# An antibody Fv against a PTS sugar transporter subunit IIA

The starting design is an antibody Fv that leans mostly on its heavy chain to hold the target, PTS sugar transporter subunit IIA from Eubacteriales. All structures and outcomes here are computed, so any statement about binding is a prediction rather than a measurement.

Target: MLTDILTKDVVRLDVEGLTTPEEVIHFSGQLLVNSGKVKETYIEKMEEAFHDLGPYMVMAPGIAMPHARPSGDVSEPCISFIRLKEPVSFHHPFNDPVRLVFALGGVENDSHLALLQELGKFLEDDNVRERLLTITSYGELEKLI

Starting design: VH: QVQLVQSGAEVKKPGSSVKVSCKASGGYVLIYEISWVRQAPGQGLEWMGWIFSLFSNKNYAQKFQGRVIITADESSNTAYMELNSLKSEDTAVYYCAKDPGGFDFWYDDDDPDAIEIWGQGTMVTVSS VL: DIVLTQTPLSLPVSLGDQASISCRSSQSFEGEYLNEQLHWYLQKPGQSPKLLIYKASKRASGVPDRFSGSGSGTDFTLKISRVEAEDLGVYFCSQRESPEARTFGAGTKLELK

Computed backbone of the complex, before any changes:
């Protein structure tokens, strides 16, 4: 399930030059747009959610999961993954700084719940979290999935 | 519609522990942020801690650090709060509450960013 | 830590009166993502808290328009234009200390004279 979603085209390791949460959200969302899974308006909604709610997406230490309410702008459940070369502060009081980013596109029904469960189980393992910080290729990621 | 149903009242002796359950219906504890809040008789509300079950991520108020354990069980769709080394000052009604965060919350100008859904409360009495 | 100070702690009224309750925060909400995250709850005897006002001034769904909230920075006010019997109970202000943590005022008991 994750192997069908986290394809090479939506994965970037050691992304450079991103220094603000907005840049990170935009870059990670753009991977989903480039893959045809979401419209650019979905990126705008994720950025607006950050402006209005703050670091709601920083849901575990070092991990951000940008997402927004879909409204005809997400065609199927999808995830992008980036690892930041340099950590970025999202101003979360407990979970900063962010190194790993999983942008999420869900549809308006519960069809994405199984995907979230699988992602949660994947990321709850501390060994997996540490390995994600050290992998050097998509092929290494694919073996972890 | 999401509902939170808590376990029944308990009478405990000082030094013992209590574990209160909070079962969700009409939704999924896995993707919720669940807060625990208590209220001593005639007193205000006191936030104890919080869990986001999907990542087993938890935070406790400093006052309860070391005494409180908040967990969740996906298979039973239930969150739990355990308070250890009970004292008479721990006599209170304990509430679970669905926090607006997690994957059940999306930004909308009209959505409250405040707790709306509370369990019915569990009275815990600590007496000799 | 943020401290919310409510005044008065007890507010005796007659039905039909106006009521005004104050909440003062020990810290300003300005300049952070936590801006305007002051909320008001009503708790009736034997019941869970019920959200009345969120983001200082927005009424929750189903809350009558006789309830209004105002304020910013450190000073906030809840007003009831004409008190009805169903409005009696304890009013709490609350604010978010972080994405996870909440703090609450000590409460104001609205009761008949």
């Amino acid at each position: 399930m994750l192997t069908d979603i986290l394809t090479k085209d939506v994965v970037r390791l050691d992304v450079e030059g991103l220094t603000t949460p907005e840049e990170v959200i935009h870059f990670s969302g753009q991977l989903l747009v480039n893959s045809g899974k979401v419209k650019e308006t979905y990126i705008e909604k994720m950025e607006e959610a950050f402006h209005d709610l703050g670091p709601y997406m920083v849901m575990a230490p070092g991990i951000a999961m940008p997402h927004a309410r879909p409204s005809g702008d997400v065609s199927e459940p999808c995830i992008s993954f980036i690892r930041l070369k340099e950590p970025v502060s999202f101003h979360h009081p407990f979970n900063d700084p962010v190194r790993l980013v999983f942008a999420l596109g869900g549809v308006e029904n519960d069809s994405h719940l199984a995907l979230l469960q699988e992602l949660g189980k994947f990321l709850e393992d501390d060994n997996v979290r540490e390995r994600l910080l050290t992998i050097t290729s998509y092929g290494e990621l694919e073996k972890l999935i | 519609q999401v509902q939170l149903v808590q376990s029944g009242a308990e009478v405990k002796k000082p030094g013992s522990s209590v574990k209160v359950s909070c079962k969700a219906s009409g939704g999924y504890v896995l993707i919720y942020e669940i807060s625990w809040v208590r209220q001593a008789p005639g007193q205000g509300l006191e936030w104890m801690g919080w869990i986001f079950s999907l990542f087993s991520n938890k935070n406790y108020a400093q006052k309860f650090q070391g005494r409180v354990i908040i967990t969740a069980d996906e298979s039973s769709n239930t969150a739990y709060m355990e308070l250890n080394s009970l004292k008479s000052e721990d006599t209170a009604v304990y509430y679970c509450a669905k926090d607006p965060g997690g994957f059940d919350f999306w930004y909308d100008d009209d959505d409250p960013d405040a707790i709306e859904i509370w369990g019915q409360g569990t009275m815990v009495t600590v007496s000799s | 830590d943020i401290v919310l100070t409510q005044t008065p702690l007890s507010l005796p009224v007659s039905l039909g009166d106006q009521a005004s309750i104050s909440c003062r925060s020990s810290q300003s909400f300005e300049g952070e993502y936590l801006n305007e995250q002051l909320h008001w709850y009503l708790q009736k005897p034997g019941q869970s808290p019920k959200l009345l006002i969120y983001k200082a001034s927005k009424r929750a769904s189903g809350v009558p328009d006789r309830f209004s909230g105002s304020g910013s920075g450190t000073d906030f006010t809840l007003k009831i234009s004409r008190v009805e019997a169903e409005d009696l109970g304890v009013y709490f202000c609350s604010q978010r200390e972080s994405p996870e943590a909440r703090t609450f005022g000590a409460g104001t008991k609205l009761e008949l004279k």

Numbering is sequential along each chain; binder residues are marked VH or VL, and unmarked residues are the target's. CDR-H2 and VH Phe103 cover a greasy patch around Met59 and Met65, with CDR-H1 beside them on Leu113 and Gln117. The rest of CDR-H3 reaches Asp52, Leu53 and Arg69, while CDR-L3 meets the loop from His92 to Phe94.

## The methionine patch

The first variant combines VH F52E and F55R. Both phenylalanines touch Met59, and VH Phe55 also meets Met65, Gly120 and Leu123. Against the target, the variant is predicted to perform far worse than the starting design. No reliable pose emerges, plausibly because two charges are costly to bury on a nonpolar surface.

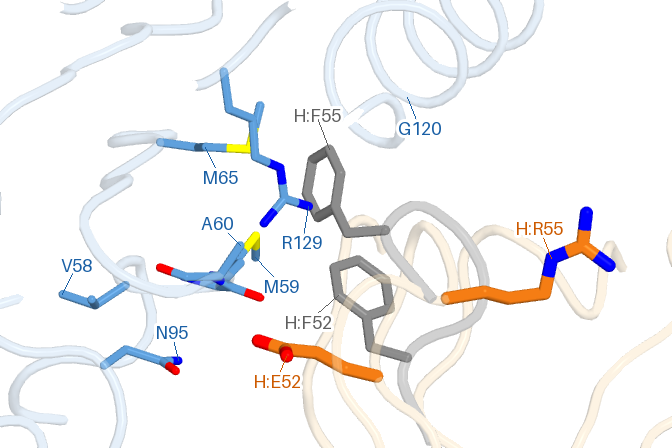
VH F52E and F55R laid onto the earlier pose near Met59 and Met65, with old side chains gray, new ones orange and target residues blue. Throughout, dashed lines are the polar contacts of just the one model drawn; the description keeps to bonds found in a majority of the models.

VH F55L puts a smaller hydrophobe in place of that same ring. The model flags a possible affinity gain, and this becomes the working design. The leucine touches Met59, Ala60, Met65 and Leu123, and its backbone hydrogen-bonds to Arg129. A compact side chain may let the loop settle more snugly.

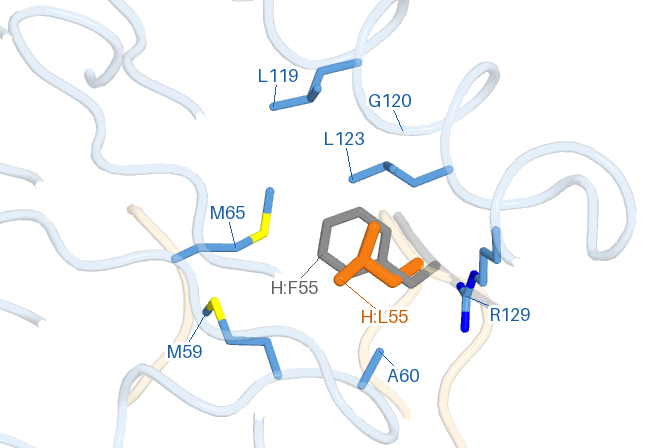
VH F55L among Met59, Ala60, Met65, Leu123 and Arg129.

Next come VH F103L and D111Y. The phenylalanine lies against Met59, Met65, His67, Leu104 and Leu116, and the aspartate forms a salt bridge with Arg69. Carrying both, the modelled complex appears more stable than the working design, so both are kept. VH Leu103 retains those partners except Met65, which VH Leu54 picks up, while VH Tyr111 finds no lasting contact. The salt bridge seems dispensable, but neither substitution can be credited alone.

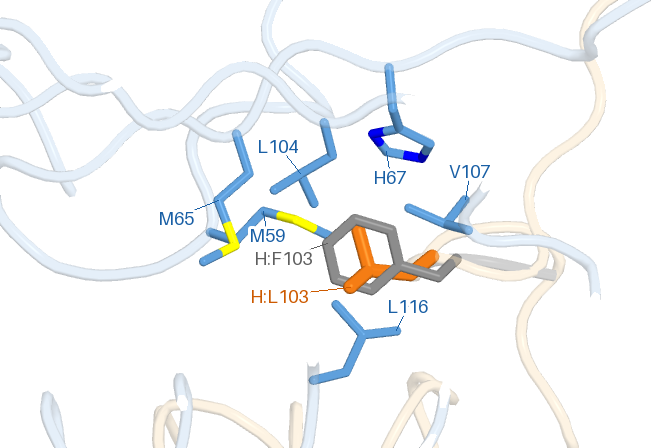
VH F103L with Met59, Met65, His67, Leu104 and Leu116.

VH L30Y replaces a leucine resting on Leu113 and Gln117, and its companion, VH L103I, reshapes the leucine just installed. The pair produces weaker predicted binding. The tyrosine keeps only Gln117, and both VH Ile103 and VH Leu54 lose Leu116. Isoleucine branches nearer the backbone and may reach less far, though the tyrosine could also be responsible.

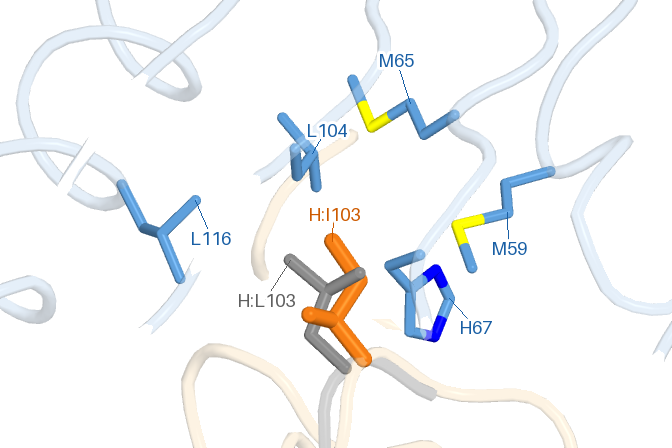
VH L103I with Met59, His67, Leu104 and Leu116.

## The Leu116 helix and the Arg69 edge

Another variant joins VH L54F, VH D108P and VL E36N. The leucine sits on Met65, Leu116 and Gly120, while neither acidic residue holds a steady contact. Per the model, the trio probably impairs recognition. The phenylalanine adds Leu119, the proline grazes Arg69 and the asparagine stays unengaged. The pose shifts, however, and VH Leu55 loses Leu123 and its bond to Arg129, which may outweigh the addition.

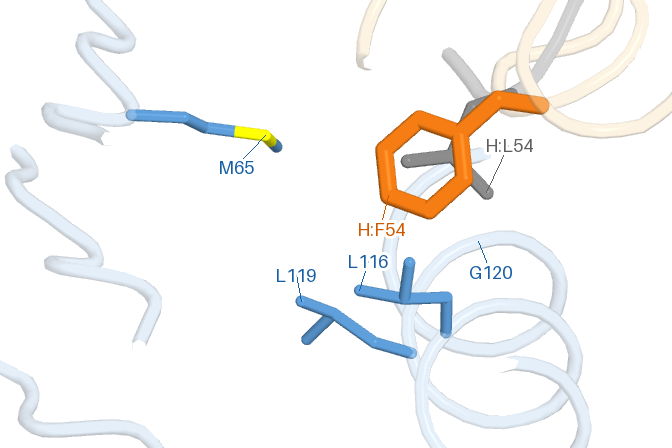
VH L54F beside Met65, Leu116, Leu119 and Gly120.

VH L54F is then paired with VH Y107E, replacing a tyrosine that lies along Glu48, Ala49, Asp52 and Leu53 and hydrogen-bonds to Asp52. This variant is predicted to perform worse than the working design. The phenylalanine again reaches Leu119, but the glutamate only brushes Arg69. A negative charge is probably a poor substitute for a ring beside two acidic target residues.

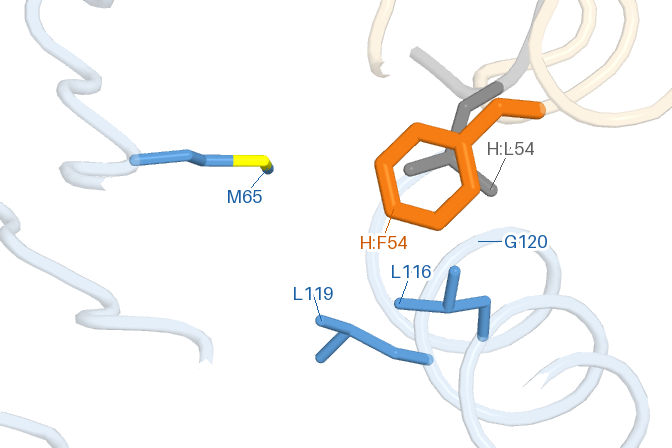
VH L54F, from the variant with VH Y107E, near Met65, Leu116, Leu119 and Gly120.

VH D108P alone changes an aspartate with no regular partner. The computed flag is a possible affinity loss. The proline scarcely meets Arg69 and the pose moves, with VH Phe105 trading Leu53 for Gly106 and His112. Proline restricts the backbone, so it may reshape the loop even from a position that holds nothing.

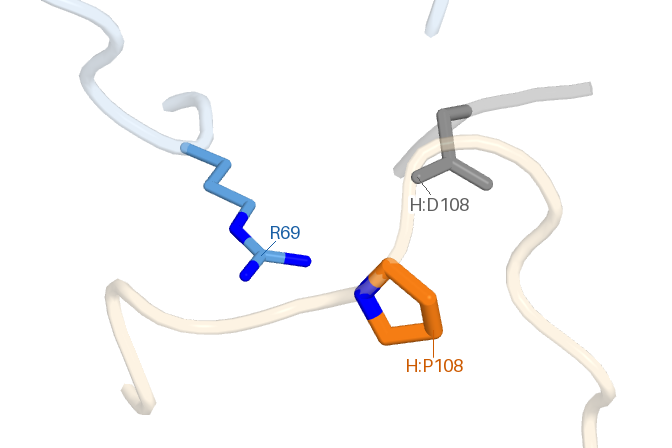
VH D108P near Arg69, with the old binder laid onto the new pose.

## The rim and floor of the methionine patch

VH Y28G removes a ring touching Asp110 and Leu113, while VH N57Y replaces an asparagine that contacts Met59 and Ala60 and hydrogen-bonds to the Met59 backbone. With both, the modelled complex appears less stable. The glycine holds nothing, and the new tyrosine exchanges Met59 for Pro61 and a hydrogen bond to Asn95. Those contacts apparently do not repay what the two positions give up.

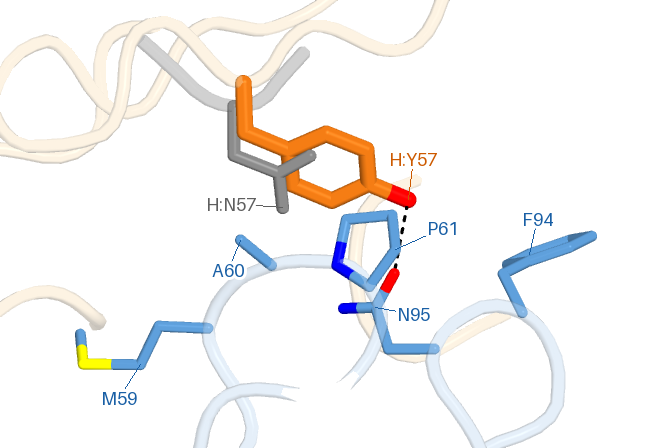
VH N57Y with Met59, Ala60, Pro61 and Asn95.

VH L54F now appears by itself, replacing the leucine on Met65, Leu116 and Gly120. The result is weaker predicted binding. The ring keeps those partners and adds Leu119, but VH Leu55 loses Met65 and VH Leu103 loses Leu104. Extra bulk seems to push its neighbors out of place.

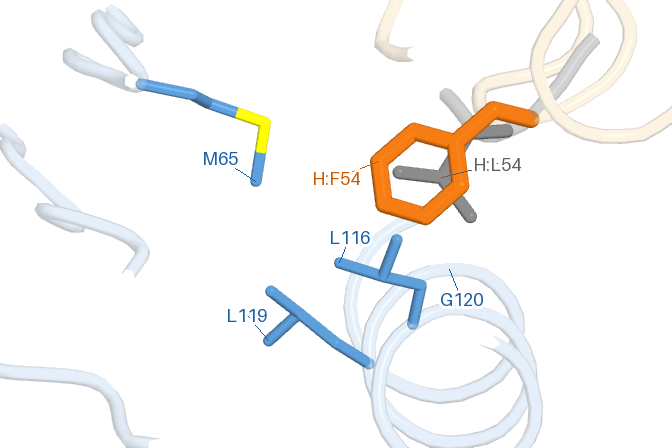
VH L54F alone against Met65, Leu116, Leu119 and Gly120.

VH L55Y puts a ring where leucine touches Met59, Ala60, Met65 and Leu123 and bonds to Arg129. Per the model, this probably impairs recognition severely. The tyrosine keeps the packing partners but not the backbone bond, and VH Tyr28, Leu30 and Leu54 each lose a contact. Together with the earlier phenylalanine, this suggests a site too tight for aromatics.

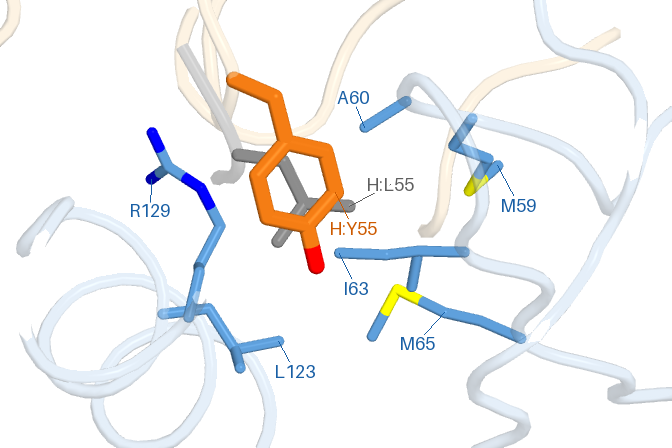
VH L55Y with Met59, Ala60, Met65, Leu123 and Arg129.

## CDR-H3, CDR-L1 and the surrounding loops

The next variant combines VH F105I, VH W106N and VL L34I. The phenylalanine touches Leu53 and Tyr56, the tryptophan spreads over Ala68, Arg69, Pro70, Val107 and Glu108, and the leucine has no steady partner. It is predicted to perform better and becomes the working design. VH Ile105 keeps Tyr56 and forms a backbone-to-backbone hydrogen bond with Arg69, VH Asn106 rests on Arg69, and VL Ile34 reaches Asp52. Smaller side chains may let the backbones approach, though the three contributions cannot be separated.

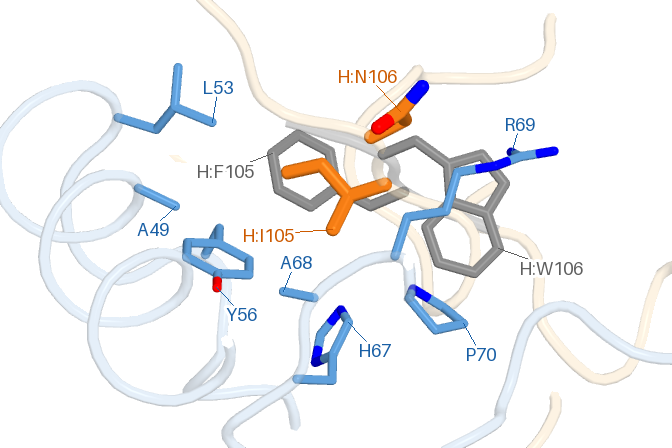
VH F105I and W106N near Leu53, Tyr56, Ala68, Arg69 and Pro70.

VH D108P and D110E change two aspartates that make no lasting contact. The model flags a possible large affinity loss. The proline skims Arg69 and the glutamate stays free, yet VH Ile105 loses Tyr56, and VH Tyr107 loses Ala49 and its bond to Asp52. An altered loop shape is the likely link.

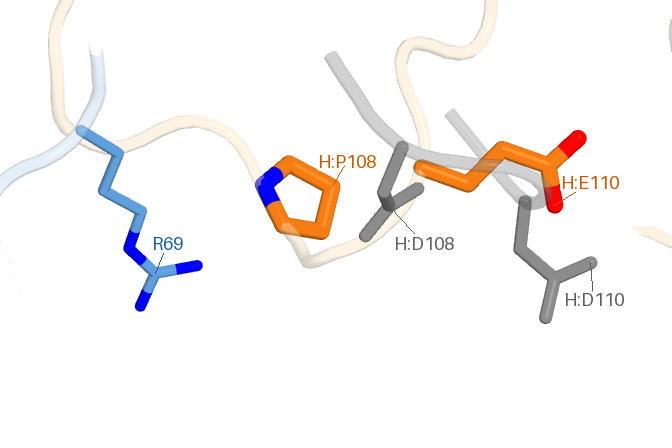
VH D108P and D110E, with Arg69 drawn and the old binder laid onto the new pose.

VH L54F returns over Met65, Leu116 and Gly120, joined by VH P112S and VL G31D at positions without steady contacts. The modelled complex appears far less stable. The ring adds Leu119 while the other two remain unengaged. The pose shifts and VH Leu55 loses Ala60, Leu123 and Arg129, consistent with crowding in CDR-H2.

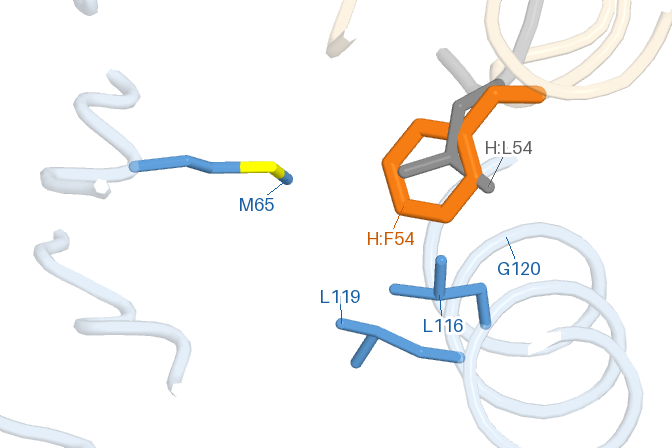
VH L54F, from the variant with VH P112S and VL G31D, near Met65, Leu116, Leu119 and Gly120.

VH D108P is next combined with VL G31D, again where neither original residue grips the target. Together they produce weaker predicted binding. The proline holds nothing and the aspartate just reaches His91, while VH Leu30 loses Leu116 and VL Tyr33 loses Pro55. Adding proline and removing glycine both restrict a backbone, which may explain these indirect losses.

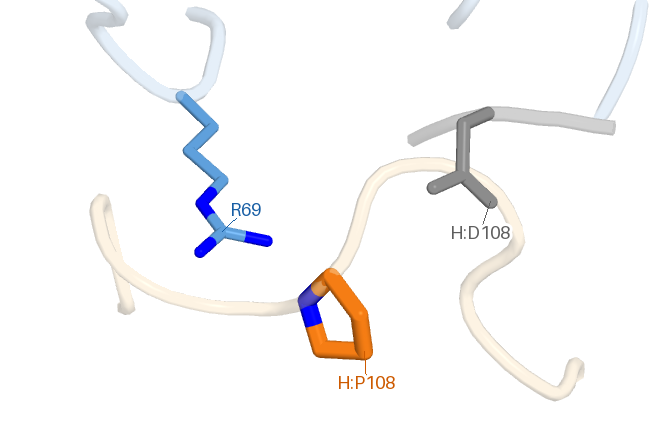
VH D108P near Arg69, the old binder laid onto the pose of the variant with VL G31D.

## Around Met65 and Met59

VH L54F is tried alone on the current working design, where the leucine still covers Met65, Leu116 and Gly120. Per the model, it probably impairs recognition severely. Leu119 is gained again, but VH Leu55 loses Ala60 and Arg129, and VH Asn57 loses its packing on Met59. Crowding fits once more, although the contacts do not explain why the penalty is larger here.

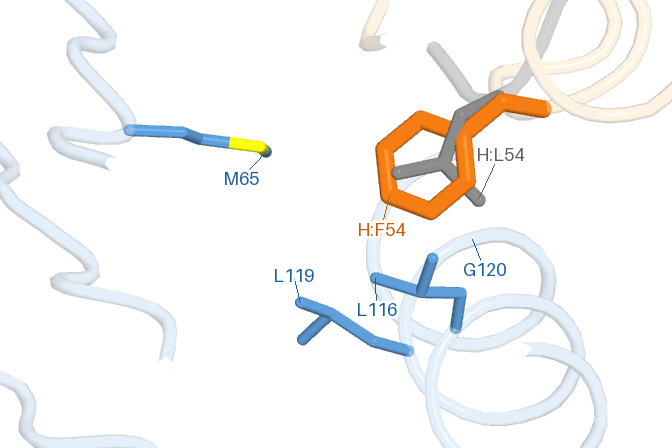
VH L54F with Met65, Leu116, Leu119 and Gly120.

VH E33W enlarges a glutamate that only grazes Tyr56 and Met59. The variant is predicted to perform worse than the working design. The tryptophan merely brushes Met59, while VH Gly102 loses its backbone bond to His67 and VH Tyr107 its bond to Asp52. The bulky ring may displace CDR-H3.

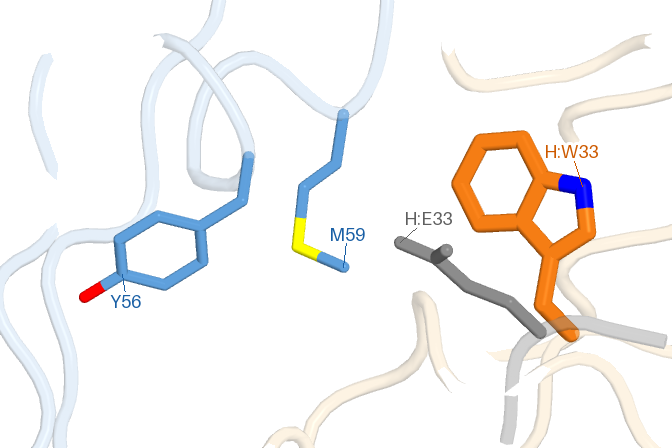
VH E33W near Tyr56 and Met59.

## The interface as a whole

The best design carries VH F55L, F103L, F105I, W106N and D111Y, plus VL L34I. It is predicted to bind far better than the start, with a confidently modelled interface.

Final design: VH: QVQLVQSGAEVKKPGSSVKVSCKASGGYVLIYEISWVRQAPGQGLEWMGWIFSLLSNKNYAQKFQGRVIITADESSNTAYMELNSLKSEDTAVYYCAKDPGGLDINYDDDYPDAIEIWGQGTMVTVSS VL: DIVLTQTPLSLPVSLGDQASISCRSSQSFEGEYINEQLHWYLQKPGQSPKLLIYKASKRASGVPDRFSGSGSGTDFTLKISRVEAEDLGVYFCSQRESPEARTFGAGTKLELK

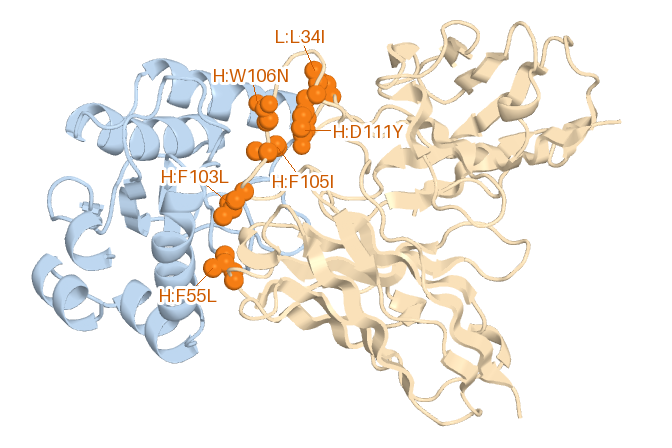
The whole final complex, target pale blue and binder pale orange, with side chains that differ from the start as orange spheres.

The predictions favor compact hydrophobes on the patch around Met59, Met65 and Leu116. Leucine is preferred at VH 54 and 55 and is present at VH 103, though it was never tested alone there. Along the Arg69 edge, the favored combination has isoleucine at VH 105, asparagine at VH 106 and isoleucine at VL 34. Rings remain at VH Tyr28, Phe52 and Tyr107, and backbone hydrogen bonds to Met59, His67, Arg69 and Arg129 frame the packing.

They disfavor aromatics at VH 54 and 55, tryptophan at VH 33, proline at VH 108, and paired charges on the methionine patch. On this target, a larger side chain is expected to help only if its neighbors can keep their own contacts.